The binder covered a surface of the arginine repressor from Bacillota formed by a long helix, which mixes hydrophobic and charged side chains, and a neighbouring patch of loops and a shorter helix. All structures and outcomes described here were computed, and none was measured in an experiment.

Target sequence: MMYTKKRRLEKILELIEKQNIQTQDELVTYLNEAGYNVTQATVSRDIKNLRLVKVALDNNVFVYARSEQTNQKNFDEKLREVFSSSVISINPAGNIIVVKTISGAAQAAASAIDKAGFREIVGSIAGDDTIMIVTKTEKHSEYVCSKLSEMRS

Starting minibinder sequence: SDRIRRLLERFKRAQSEEELEEAFVEAYQEAVRMLLRGERLSPEERRLAEEFGREARRKGIDRRELRVYELIYELLLEMQAQ

This is the structural model for those sequences.
């Protein structure tokens, strides 16, 4: 089966999370064992592209890991994808916004909304498939609703 | 832990689409709770969560639900790498 660059990079990230990989040669070995047919030059470029760093474990052992800047960006991007993948509808009702989600996803989708940090939101609650958001005014509700619709896209 | 194992066994034993969906949603909500509380997965819990994802794909769980489950699992792993 053909392997894309995307699948190779994802495998690298998986490997460094599950294994204590200390050297580029180890990473090359693991990738070749998984069938990716890579050279050290390819892995060196992948390490740069992924912005991997070496971090200390114990006893002067250093392993490859994502940088904190890259981890924060990836976390935020995945959280936004949780929102876009789970939200079914977003509807204003005066100064309340009702967000419907797939079953069981309301709390996760609400976490994405909280991360977005809207000052206009007074508060919200999330059930199983519904988020209710309260704003101070109807204009605030319309604004937030438009922004949430943009996050969905 | 024992909760994740029990959920997986219930999911495997499900005999109807409704039972299958209920077990998956419960496991999914557990993963969401862990994420929101910043809880870590033990090695055994990681293994069970991965097995859950494979079983869900094999049994034809809805694509949107499966994608959200996969994202939550990835977020849990990313928290633990920090």
């Amino acid at each position: 089966m053909m392997y894309t660059k995307k699948r190779r990079l994802e495998k690298i990230l998986e490997l460094i999370e599950k294994q204590n990989i200390q050297t580029q040669d180890e990473l090359v070995t693991y990738l070749n064992e998984a069938g990716y047919n890579v050279t050290q030059a390819t892995v060196s470029r992948d390490i740069k592209n992924l912005r991997l760093v070496k971090v200390a474990l114990d006893n002067n052992v250093f392993v490859y890991a994502r940088s904190e800047q890259t981890n924060q960006k990836n976390f935020d991007e995945k959280l936004r994808e949780v929102f876009s993948s789970s939200v079914i509808s977003i509807n204003p009702a005066g100064n309340i916004i009702v967000v419907k989600t797939i079953s069981g996803a309301a709390q996760a989708a609400a976490s994405a909304i909280d991360k977005a940090g809207f000052r206009e939101i007074v508060g919200s609650i999330a059930g199983d498939d519904t988020i209710m958001i309260v704003t101070k005014t109807e204009k605030h509700s319309e604004y937030v609703c438009s922004k949430l619709s943009e996050m969905r896209s | 832990s024992d909760r994740i194992r029990r959920l997986l066994e219930r999911f495997k034993r499900a005999q109807s689409e409704e039972e299958l969906e209920e077990a998956f949603v419960e496991a999914y909500q557990e993963a969401v709770r862990m994420l929101l509380r910043g809880e870590r997965l033990s090695p055994e819990e990681r293994r069970l969560a991965e097995e859950f994802g494979r079983e869900a794909r094999r049994k034809g769980i809805d694509r949107r639900e499966l994608r959200v489950y996969e994202l939550i699992y990835e977020l849990l792993l990313e928290m633990q790498a920090q």

Binder helix 4 lay along target F75, K78, L79, E81 and V82, while binder helix 2 faced target I102, G104, A105, A108 and D128. Each variant was compared with the baseline, the best design up to that point.

The first variant carried L35Q in binder helix 2, where the leucine grazed target F75. The substitution was predicted to be a large loss for binding. The variant could not be placed reliably on the target, possibly because a polar amide suited the aromatic ring, or the binder's own packing, poorly.

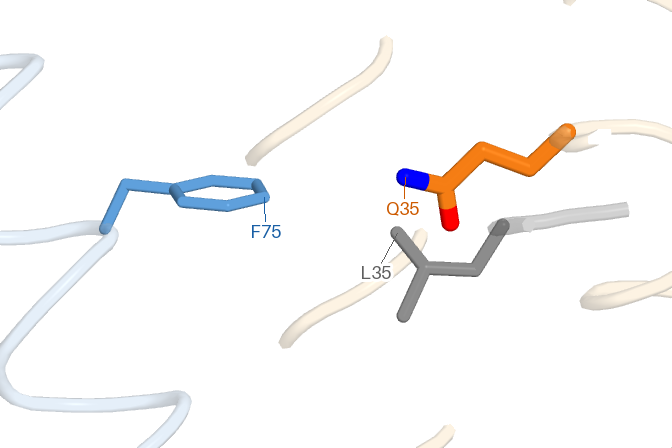
L35Q near target F75, overlaid on the earlier design's pose, with the old side chain gray, the new one orange and target residues blue. Only one of the repeated predictions is pictured each time, with dashes for its possible hydrogen bonds; the text counts only contacts that most of the models share.

Q29D replaced a glutamine that rested against target G104 and hydrogen-bonded to target D128. The sequence containing it bound more loosely in the model, and its position on the target was uncertain. Aspartate probably fared worse because it cannot donate that hydrogen bond and brings a negative charge toward another.

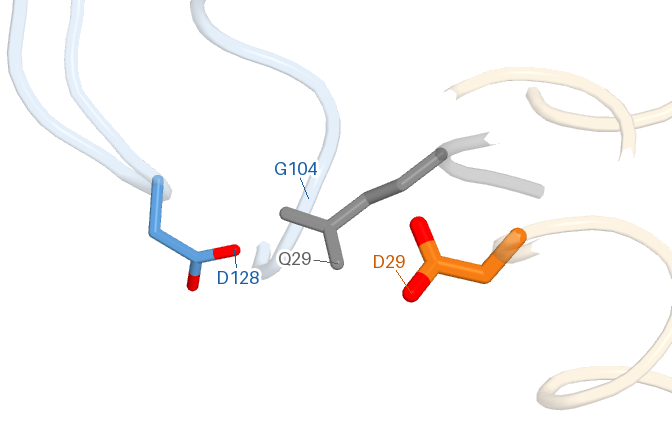
Q29D with target G104 and D128.

In L36Q+L75M, the original L36 brushed target Q107 and S111, and L75 lay against target F75, K78 and L79. Against the baseline, the pair likely tied on binding. Q36 grazed only S111, M75 kept the leucine's partners, and binder V68 lost contact with target I102. The individual effects could not be separated.

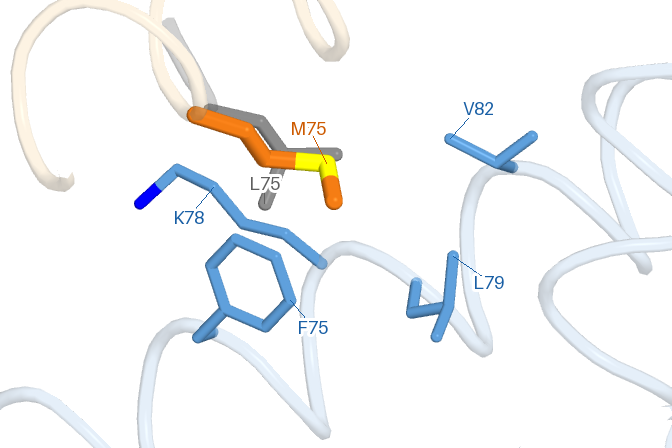
L75M with target F75, K78, L79 and V82.

E65I+E78I exchanged two glutamates in helix 4: E65 touched target I102, and E78 lay against target K78 and formed a salt bridge with it. The pair was a predicted gain for binding and became the baseline. I65 only skimmed I102, whereas I78 met target N71, N74 and F75. The added nonpolar contact may have outweighed both the lost salt bridge and a new like-charge approach between binder R67 and target K78, although neither substitution was tried alone.

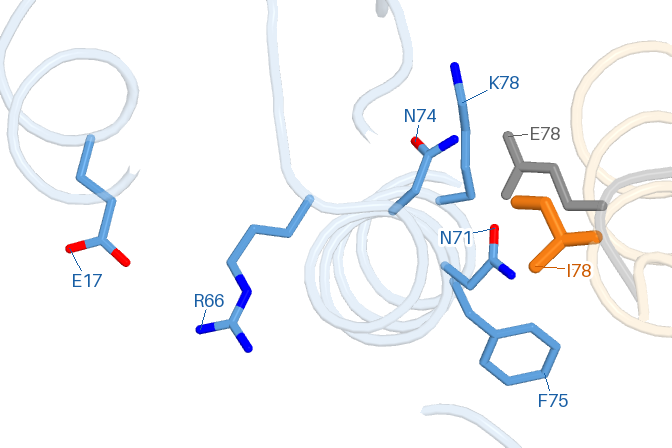
E78I with nearby target residues, including N71, N74, F75 and K78.

I78V shortened the isoleucine that touched target N71, N74 and F75. This sequence was modelled to bind more loosely. Valine retained only F75, suggesting that isoleucine's extra carbon was needed to reach the asparagines. Binder R67 was no longer close to target K78, but this evidently did not compensate.

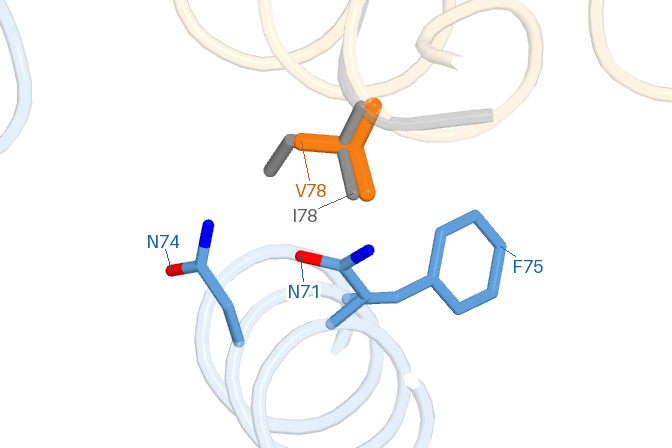
I78V with target N71, N74 and F75, with the old binder overlaid on the new pose.

L75M was next made alone, replacing the leucine set against target F75, K78 and L79. It likely beat the baseline on binding and was carried forward. Methionine kept the same partners, while binder I78 gained contact with target K78 and binder R67 no longer sat near that lysine. The flexible, unbranched side chain may have let the helices settle together better. The earlier tie could have reflected either L36Q or the different background.

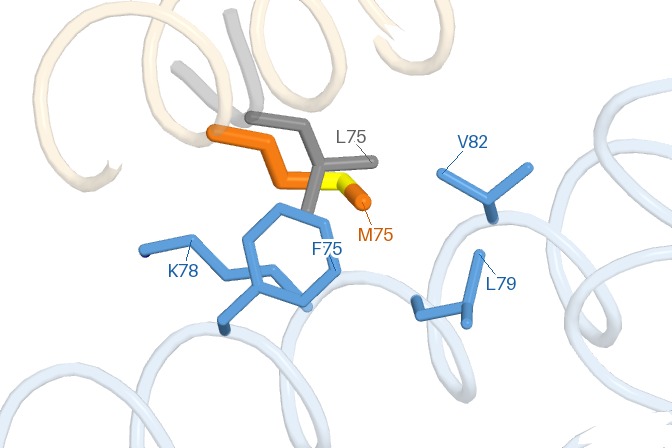
L75M with target F75, K78, L79 and V82.

L71K altered a helix 4 leucine nestled among target K78, E81 and V82. It was computed to be a large loss for binding, and no dependable binding arrangement emerged. Although lysine might have paired with E81, it probably disrupted the nonpolar contact with V82 and placed a positive charge beside K78.

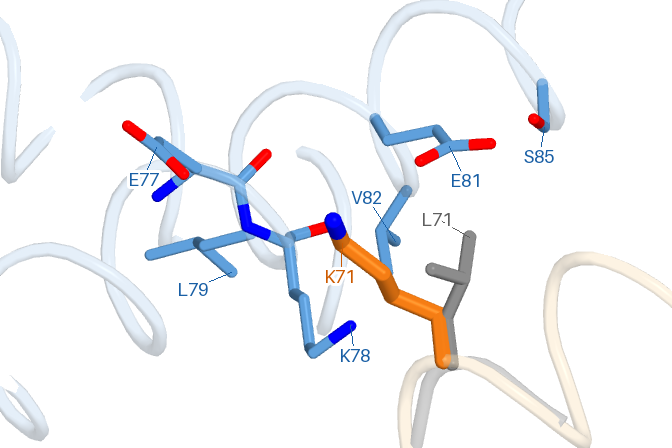
L71K overlaid on the earlier design's pose, with target residues including K78, E81 and V82.

L36I changed the leucine in light contact with target Q107 and S111. The resulting sequence was predicted to bind with essentially unchanged tightness and was not retained. Isoleucine sat more firmly against Q107, and binder Y28 gained contact with target S103, but these shifts apparently mattered little.

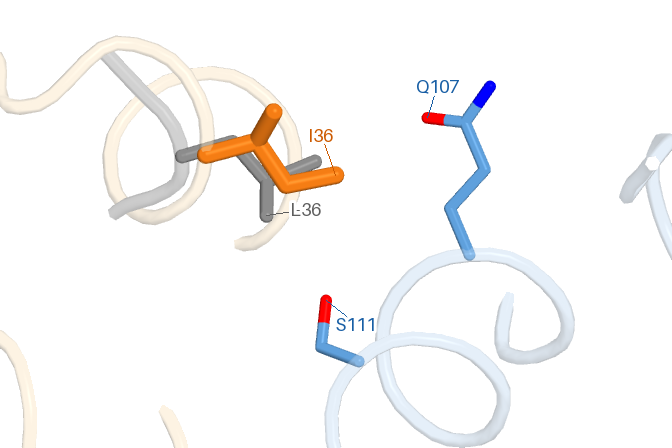
L36I with target Q107 and S111.

V32F enlarged a helix 2 residue whose only partner was target A108. It likely won on binding and joined the baseline. The phenylalanine spanned target Q107, A108 and S111. The small side chains of A108 and S111 presumably left room for a ring to cover surface that valine could not reach.

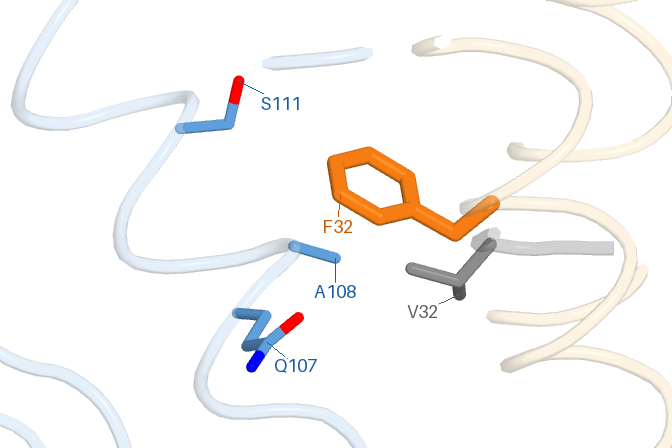
V32F with target Q107, A108 and S111.

Y69L replaced a helix 4 tyrosine that had no persistent contact with the target. It was a loss for predicted binding. Leucine also stayed clear of the target, and binder Q29 gained a hydrogen bond to the backbone of target G104. The contacts did not explain the loss, which may have arisen within the binder's fold.

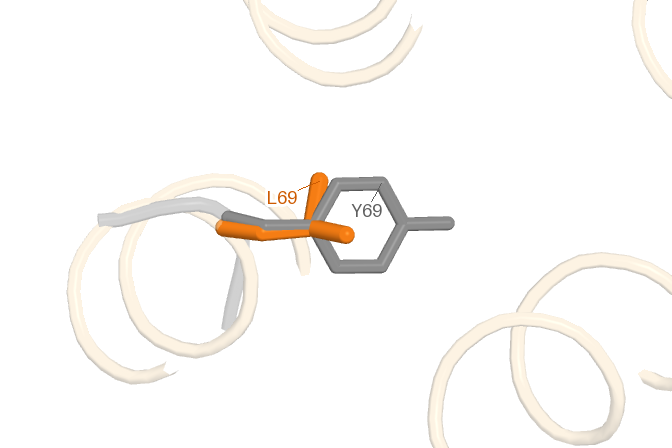
Y69L, with no target residue close enough to be drawn.

F32R+L71Y changed both interface helices, removing the phenylalanine over target Q107, A108 and S111 and the leucine against target K78, E81 and V82. The sequence was expected to bind far more loosely, and its placement on the target was unreliable. Arginine may have brought charge to a site suited to a ring, and tyrosine may have been too bulky or polar for the leucine's site. Either or both could have been responsible.

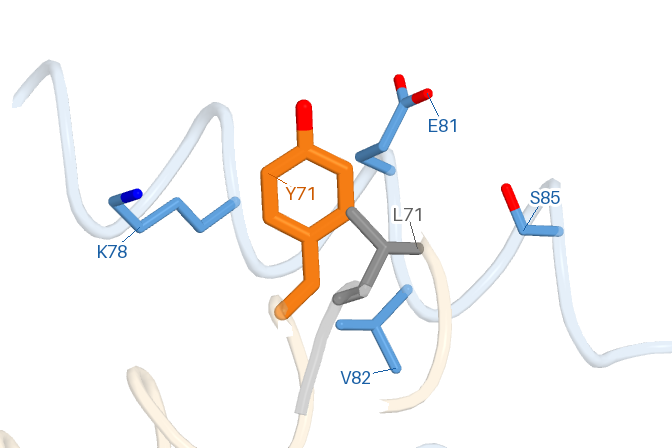
L71Y with target K78, E81, V82 and S85.

F24V reduced a helix 2 side chain that made no lasting contact with the target. Against the baseline, it likely won on binding, and it was kept. Valine made no such contact either, and binder R64 lost its hydrogen bonds to the backbone of target S85 and V87. These changes did not account for the gain; altered packing between the binder's helices was one possibility.

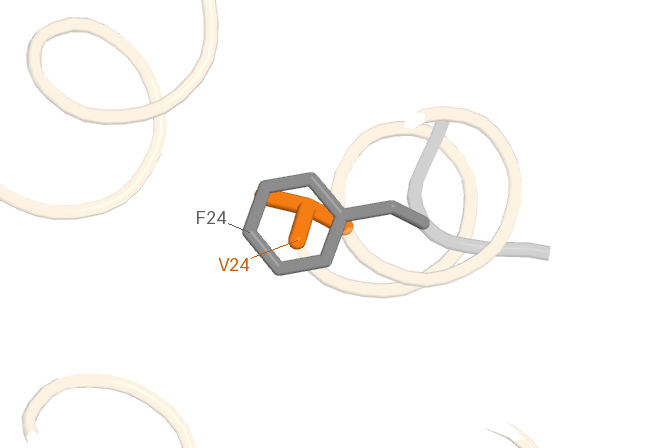
F24V, with no target residue near enough to be shown.

F32A removed the ring that covered target Q107, A108 and S111. The substitution was a modelled loss for binding. Alanine had no consistent target partner, and a new contact between binder V68 and target S86 did not make up the difference. Together with the valine comparison, this suggested that the site rewarded a large nonpolar side chain.

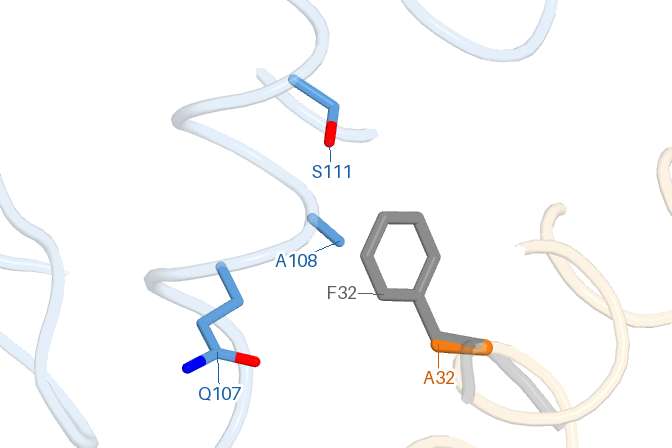
F32A with target Q107, A108 and S111.

R64V replaced a helix 4 arginine that by then leaned on target I102. The sequence bound about as tightly as the baseline in the prediction and was not carried forward. Valine preserved the I102 contact, and binder V68 also reached that residue. In this background, the arginine's charge therefore appeared dispensable.

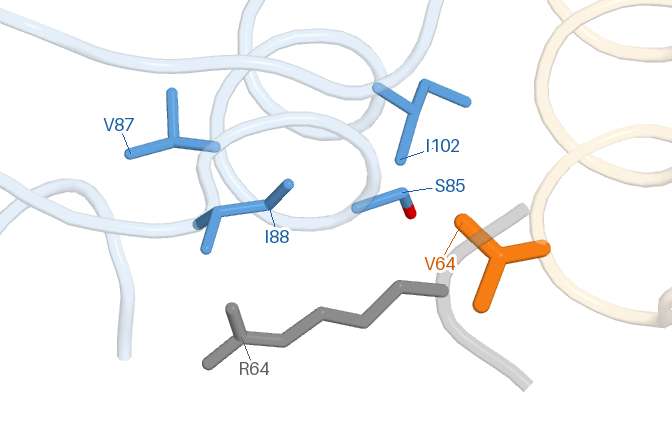
R64V with target S85, V87, I88 and I102.

In Y28N+I78V, the original tyrosine hydrogen-bonded to the backbone of target S103 and lay on target G104 and A105, while the isoleucine touched target N71, N74, F75 and K78. The pair likely lost to the baseline on binding by a wide margin. N28 made no stable target contact, and V78 kept only N71 and F75. I78V alone had caused a smaller predicted loss on an earlier baseline, so the shortening at position 28 probably contributed too.

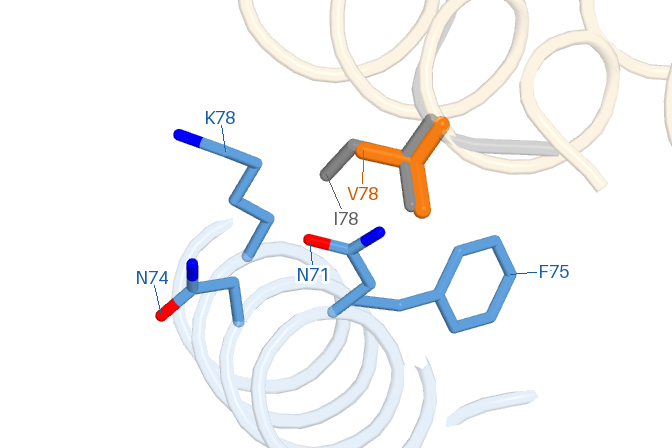
I78V with target N71, N74, F75 and K78.

Y28F+F32V removed the hydroxyl from the tyrosine bound to the target S103 backbone beside G104 and A105, and shrank the residue covering target Q107, A108 and S111. The combination was a large predicted loss for binding. F28 touched target I102 instead, and V32 reached only A108. Binder V25 and Q29 lost contact with target S103 and G104, respectively, while binder R64 and V68 met target S85, and V68 also met S86. This suggested a shift away from the loop, possibly aided by the missing hydrogen bond, although Y28F was never isolated.

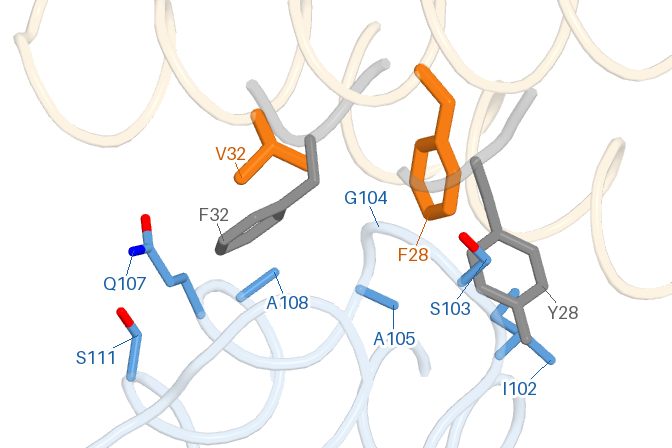
Y28F+F32V with target I102, S103, G104, A105, Q107, A108 and S111.

The best design carried F24V+V32F+E65I+L75M+E78I. It had a confidently modelled interface and was predicted to bind far better than the starting design.

Final sequence: SDRIRRLLERFKRAQSEEELEEAVVEAYQEAFRMLLRGERLSPEERRLAEEFGREARRKGIDRRILRVYELIYEMLLIMQAQ

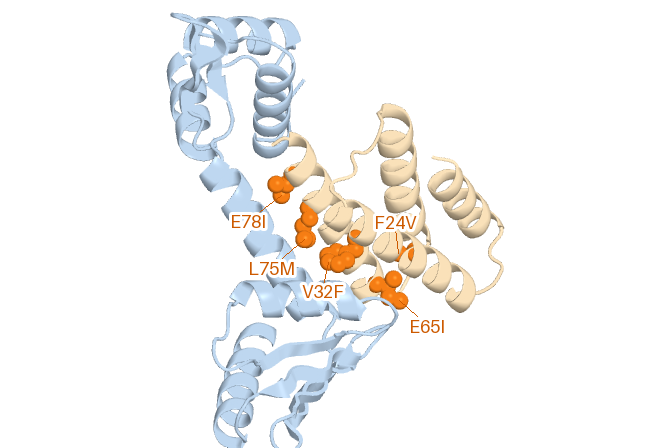
The final complex, with the target pale blue, the binder pale orange and side chains that differ from the start shown as orange spheres.

Overall, the predictions favored nonpolar coverage of two target patches, supported by a few polar contacts. Along the long target helix, they favored leucine at binder position 71 against V82, methionine at 75 against F75, K78 and L79, and isoleucine rather than valine at 78, reaching N71 and N74. Binder L35 and M79 also met target F75. Binder R67 and E74 formed salt bridges with target E81 and K78, respectively, but were never varied.

On the other patch, the predictions favored phenylalanine at binder position 32 over target Q107, A108 and S111, and glutamine at 29 as a hydrogen-bond donor to target D128. They tentatively favored tyrosine at 28, which bonded to the target S103 backbone. Binder positions 36 and 64 tolerated isoleucine and valine, respectively, while V24 and Y69 were preferred despite having no regular target contact. The changes to avoid were a polar residue at binder position 35, a positive charge at 71, an acid at 29 and smaller side chains at 32 or 78.